The target was the signal recognition particle 19 kDa protein from Archaea.

Target sequence: MKQPGKRVIWPANLDSTKSREEGRKLAKGLAVQAPRLEEINEAATRLSLEAEVAAGKSRPRSWWEKGGYVILPKNDARTTMLRSLASEIKKIRAAKSSQEKTRK

Starting binder sequence: GGYSADMTTYEARDANGNITFMVFVLKDKDIAYPDKNGTSFGVDADEPLSDDDRRQLRRLLRRAKRSDADFSDVIALVEAYLAR

Backbone model:
């Protein structure tokens, strides 16, 4: 059985604050505002996807690694995977927001 | 490093050794092209290309052809994508 290939997922791919020219691959309403790499990694874990995370580097000569990225198995089409990741991040954020809102 | 073992990088450098242009090519011939502004472009070899993908690939092709560095593998790959 062949192992699935791998793809690079950039935070911009599911970021509602980015244009499609800047790398967004989801409709703005399906995307997430400024997703963090930590959130993408947690979402991947919840979806049982084994992610390889390349954290961003602060060195000035490493601009291509600024913000980081993840490498995920190609188990689904890119858009399906991105939609699932975005949906999970929204659930993660909603849980945190609900905890804050219960305080009166 | 910080690159995956299944990823090949192609790069151009200025006279001071700073990388000015870079392209990632993965094992399945997927392309990831980082942008200096912290965003990046990517295409999957086994998926249809959108109009936005084709526009970005044409920009990548022009930049690779103008570079003094050897991007002949990238050029051939991008031309194959655009011919689809």
């Amino acid at each position: 059985m062949k192992q699935p290939g791998k793809r690079v997922i950039w935070p911009a791919n599911l970021d509602s604050t980015k244009s499609r020219e800047e790398g967004r691959k989801l409709a703005k309403g399906l995307a997430v505002q400024a997703p963090r790499l930590e959130e993408i990694n947690e979402a991947a874990t919840r979806l049982s996807l084994e992610a390889e995370v390349a954290a961003g580097k602060s060195r000035p000569r490493s601009w291509w690694e600024k913000g980081g990225y993840v490498i995920l198995p190609k188990n689904d089409a890119r858009t399906t995977m991105l939609r699932s990741l975005a949906s999970e991040i929204k659930k993660i954020r909603a849980a945190k927001s609900s905890q804050e809102k219960t305080r009166k | 490093g910080g690159y995956s073992a299944d990823m090949t990088t192609y790069e151009a450098r200025d006279a001071n050794g700073n990388i000015t242009f870079m392209v990632f090519v993965l094992k399945d011939k997927d392309i990831a092209y980082p942008d200096k502004n912290g965003t990046s472009f990517g295409v999957d070899a086994d998926e249809p290309l959108s109009d936005d993908d084709r526009r970005q690939l044409r920009r990548l092709l022009r930049r690779a052809k103008r570079s003094d560095a050897d991007f002949s593998d990238v050029i051939a790959l991008v031309e194959a994508y655009l011919a689809r």

All structures and binding effects described here are computed estimates, and confirming them would take experiments.

## Mutant 1: I19V

Predicted binding was unchanged by I19V. The binder's loop residue I19 had packed against target W63 and W64. Valine, one carbon smaller, lost the W63 packing but kept both the W64 contact and a backbone hydrogen bond to W63. The starting design remained the current lead.

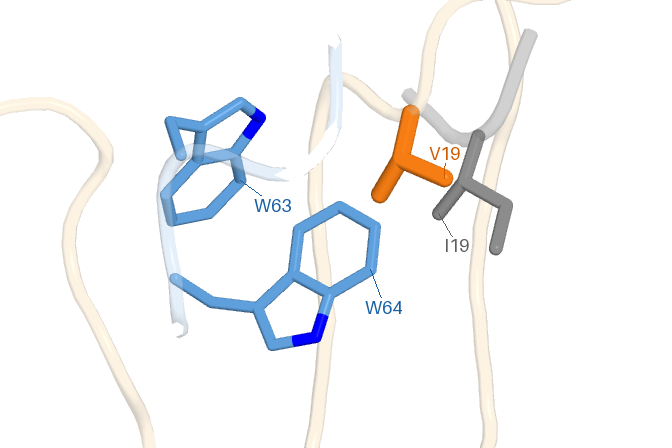
I19V is shown with target W63 and W64, with the old side chain in gray, the new one in orange and target residues in blue. Throughout, dashed lines are the polar contacts of just the one model drawn; the text follows the consensus of the predictions, so the two can differ.

## Mutant 2: D28E

D28E left computed binding about level and was not kept. In a binder loop, D28 had formed a salt bridge with target K74, whereas the longer glutamate only grazed G5 and K74. The bridge seemed dispensable, perhaps because binder D30 and D46 also paired with that lysine.

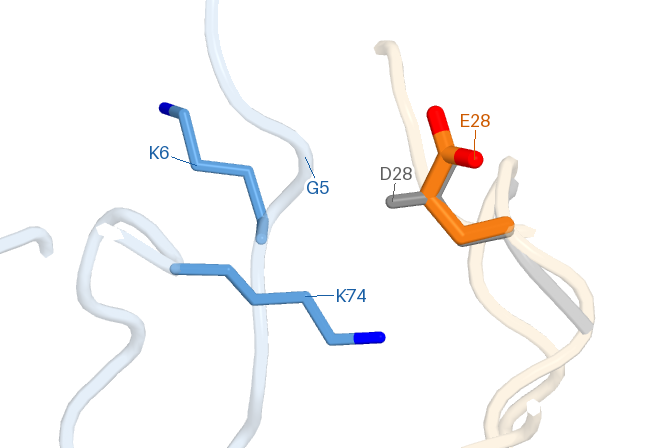
D28E is shown beside target G5, K6 and K74.

## Mutant 3: D53S

With D53S, the modelled interface neither improved nor deteriorated. Serine in the binder's first helix gave up the aspartate's salt bridge to target K25 and scarcely reached the lysine. Either the bridge contributed little or shifts in packing elsewhere offset its loss. The current lead stayed in place.

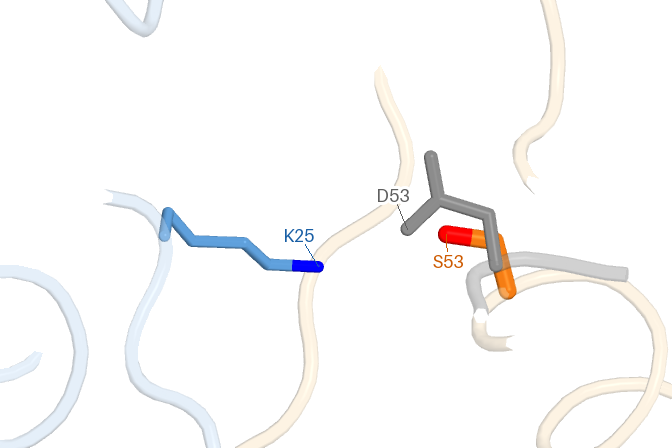
D53S is shown near target K25.

## Mutant 4: I19T

I19T made no real difference to predicted binding and was set aside. Like valine, threonine kept the backbone hydrogen bond to target W63 and the packing on W64, while losing the packing on W63. This loop position apparently accepted smaller branched residues, polar or not.

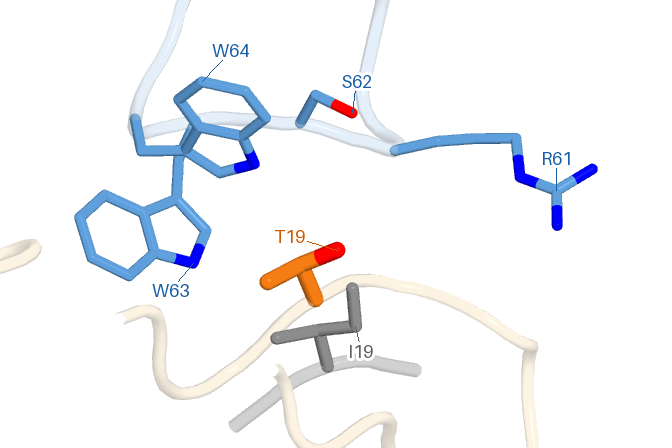
I19T is shown with target R61, S62, W63 and W64.

## Mutant 5: A32I

A32I was predicted to weaken binding and was dropped. Alanine, on the binder's third strand, had nestled against target V8 and W10. The mutant could not be placed reliably on the target, so its contacts were unknown, but isoleucine may have been too bulky for that space.

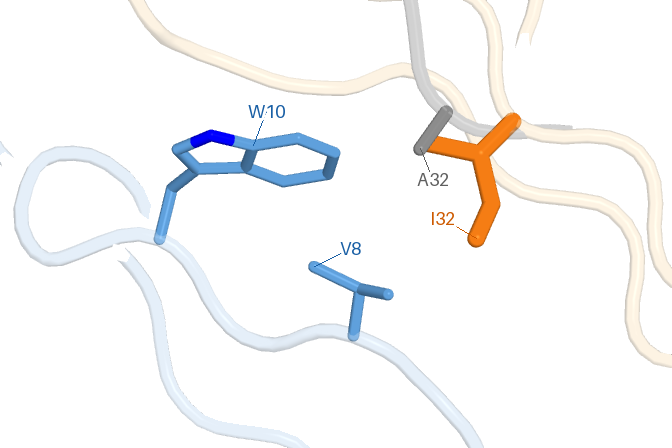
A32I is shown next to target V8 and W10.

## Mutant 6: G1R

Computed binding held steady with G1R, which was not carried forward. Neither glycine nor arginine at the binder's N-terminus made lasting contact with the target, so the added charge had no evident partner.

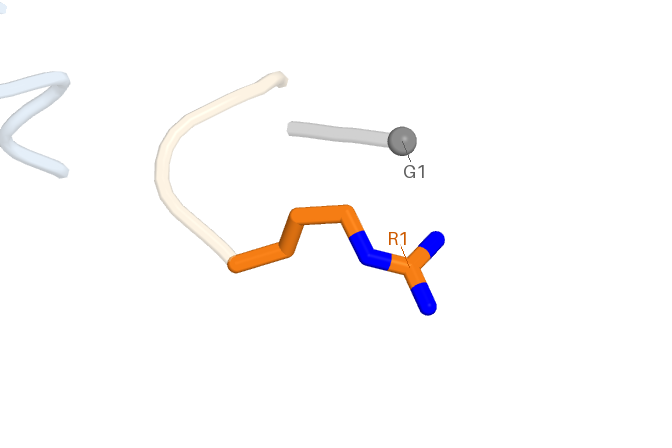
G1R is shown with the old binder laid onto the new pose and no target residue close enough to draw.

## Mutant 7: R55Y

The R55Y mutant was expected to bind about as well as the current lead and did not replace it. Arginine in the binder's first helix had no stable target contact, and tyrosine merely brushed E21, probably too lightly for its ring to help.

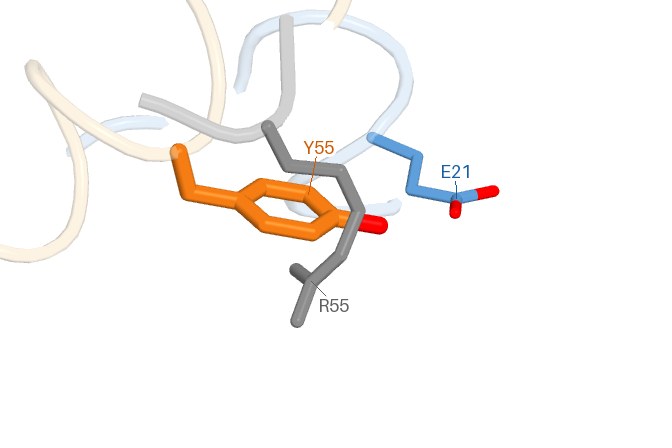
R55Y is shown near target E21.

## Mutant 8: E47K

Predicted binding was sharply reduced by E47K, and the mutation was discarded. The binder's loop glutamate had formed a salt bridge with target R7, packed against A77 and R78, and hydrogen-bonded to the R78 backbone. The mutant's binding mode was uncertain, but lysine plausibly turned attraction to this arginine-rich patch into repulsion.

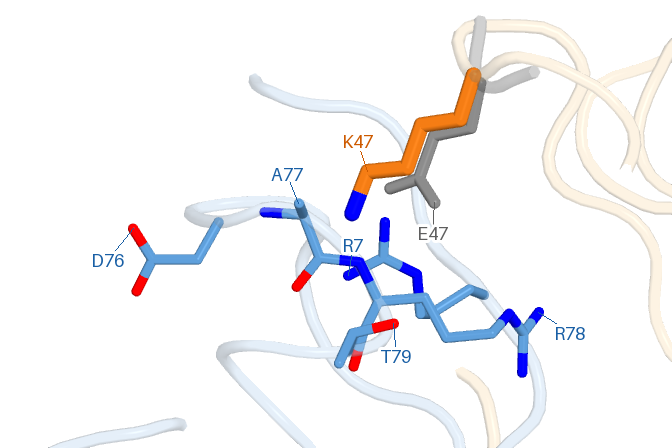
E47K is laid onto the earlier design's pose, with target R7, D76, A77, R78 and T79.

## Mutant 9: D53R

D53R sent computed binding far down and was also left behind. No dependable arrangement emerged for the complex. Since serine had been tolerated at this helix position, losing the salt bridge to target K25 was unlikely to be the whole explanation. Placing a large, positive side chain beside that lysine was the likelier problem.

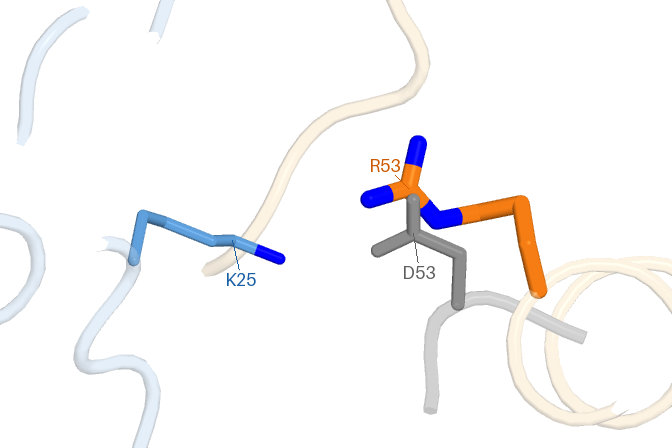
D53R is shown with target K25.

## Mutant 10: T39V

The modelled interface deteriorated with T39V, so the current lead was retained. Threonine on the binder's fourth strand had rested against target A12 and E22. Valine has nearly the same shape but no hydroxyl, suggesting that polarity mattered near the glutamate, although the mutant's position was too uncertain to confirm this.

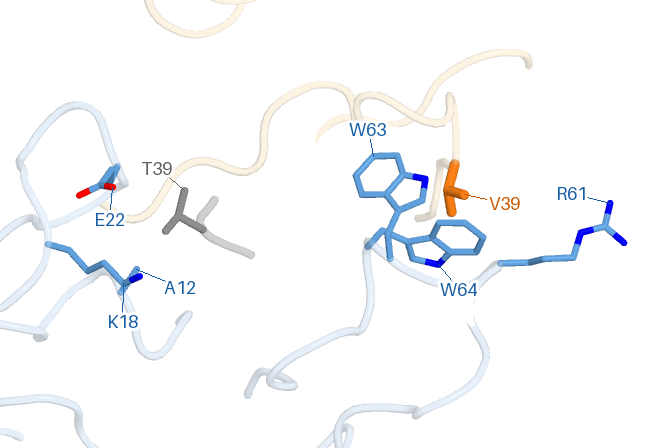
T39V is laid onto the earlier design's pose, with target A12, K18, E22, R61, W63 and W64.

## Mutant 11: G42S

G42S was predicted to strengthen binding greatly. Glycine on the binder's fourth strand had offered only a backbone hydrogen bond to target K25. Serine kept it and added a hydrogen bond to W10, the tryptophan against which several binder residues packed. That bond probably contributed, and replacing flexible glycine may also have steadied the strand. The gain came even though binder Y3 lost its contacts with target W64. This mutant became the current lead.

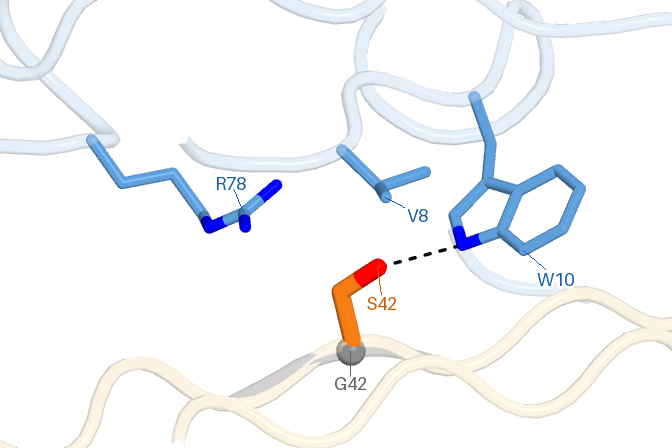
G42S is shown among target V8, W10 and R78.

## Mutant 12: P34Q

Adding P34Q improved predicted binding further. On the binder's third strand, proline had packed against target W10, W63 and W64, while glutamine retained only W10 and W63.

The new contacts arose elsewhere: binder S42 hydrogen-bonded to the backbone of target V8, D44 packed against target R7, and D52 formed a salt bridge with target R20. Binder L26 lost its packing on R7. Removing proline's backbone constraint may have let the binder settle differently, since the glutamine's own contacts did not explain the gain. G42S/P34Q became the current lead.

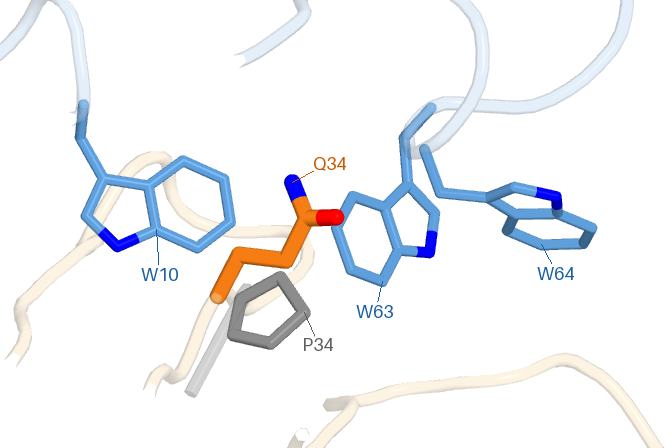
P34Q is shown with target W10, W63 and W64.

## Mutant 13: S4R

S4R had no clear effect on computed binding and was not adopted. Serine in the binder's N-terminal loop had only skimmed target E52. Arginine made a hydrogen bond to target Y69, but binder T39 lost its packing on target E22. A new bond did not by itself guarantee a predicted gain.

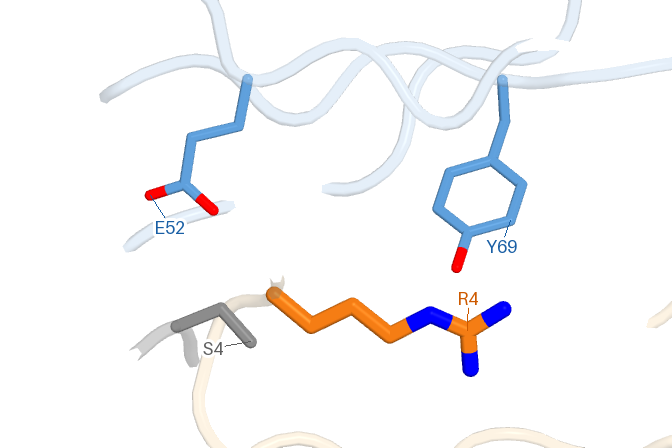
S4R is shown beside target E52 and Y69.

## Mutant 14: S50D

The S50D mutant was expected to be a stronger binder. Serine, in the loop before the binder's first helix, had made only glancing contact with target K25. Aspartate formed a salt bridge with it, and this matching of charges probably explained the improvement. G42S/P34Q/S50D became the current lead.

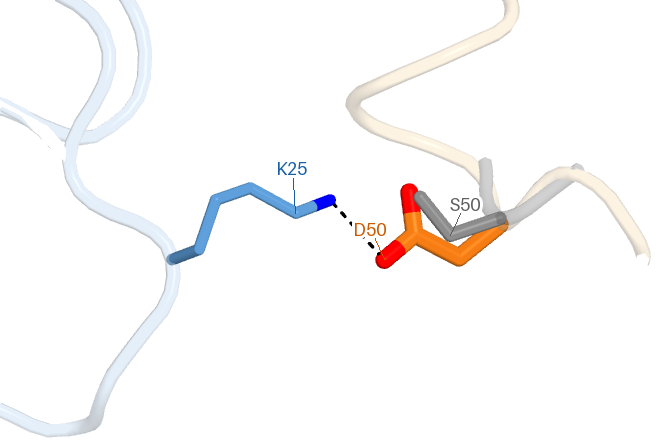
S50D is shown next to target K25.

## Mutant 15: Y3S

Predicted binding stayed much the same after Y3S, leaving the current lead in place. The binder's loop tyrosine had by now come to lie against target V53, and serine made no persistent contact. Y3 had changed partners across earlier mutants, consistent with a mobile tail that contributed little.

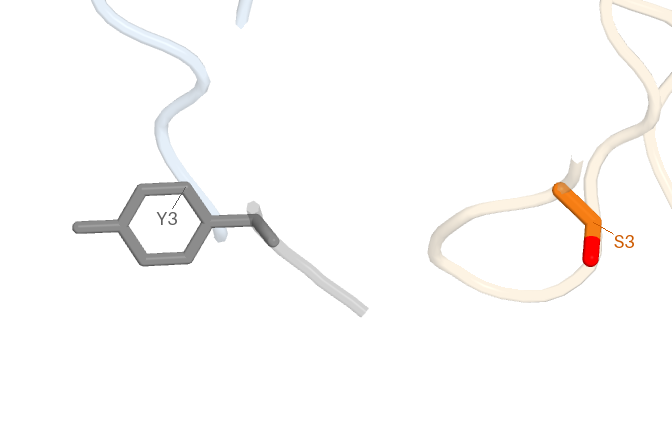
Y3S is shown with the old binder laid onto the new pose and no target residue near enough to draw.

## Mutant 16: T39E

Computed binding went down with T39E, which was not kept. Threonine had packed against target E22, but glutamate made only faint contact with E21 and E22, whose negative charges may have repelled it. New contacts from binder A5 and L26 did not compensate. Together with T39V, this suggested a preference for a small, polar, uncharged side chain.

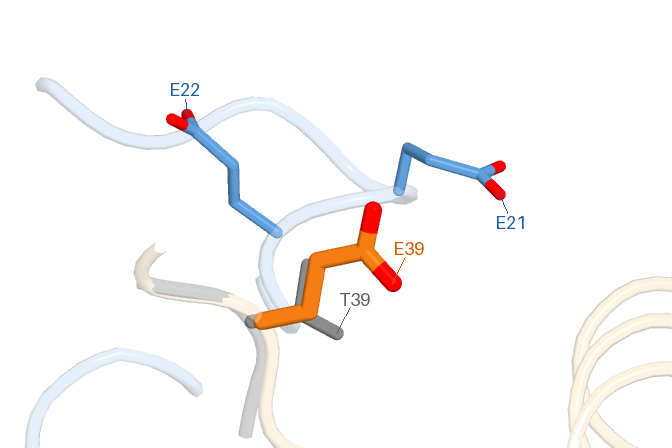
T39E is shown near target E21 and E22.

## The resulting design

The best design overall was G42S/P34Q/S50D. Its interface was modelled with confidence, and its predicted binding was far stronger than that of the starting design.

Final binder sequence: GGYSADMTTYEARDANGNITFMVFVLKDKDIAYQDKNGTSFSVDADEPLDDDDRRQLRRLLRRAKRSDADFSDVIALVEAYLAR

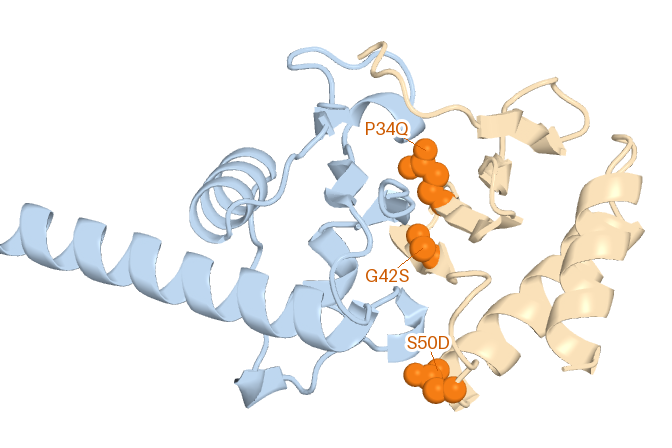
The whole final complex is shown with the target in pale blue, the binder in pale orange and side chains that differ from the start as orange spheres.

## What the target favored

The predictions favored close packing around target V8, W10, W63 and W64, supplied by binder I19, M22, F24, L26, A32, Q34, K36 and S40, though only some of these were tested. Small alanine suited position 32, and glutamine was preferred to proline at 34. The largest predicted gain came from serine at 42, which hydrogen-bonded to target W10.

Around this core, the models favored acidic binder residues facing the target's basic ones: D44 and E47 at R7 and R78, D30 and D46 at K74, D50 and D53 at K25, and D52 at R20. The evidence was strongest for E47 and D50, whereas the bridges from D28 and D53 could each be lost without a predicted cost. The target's acidic E21 and E22 were met by binder R59 and the neutral T39, respectively.

Binder positions 1, 3, 4, 19 and 55 tolerated the mutations tried, with no predicted benefit. The predictions argued against extra bulk at 32, against a nonpolar or acidic replacement for T39 and, most strongly, against positive charge at 47 or 53.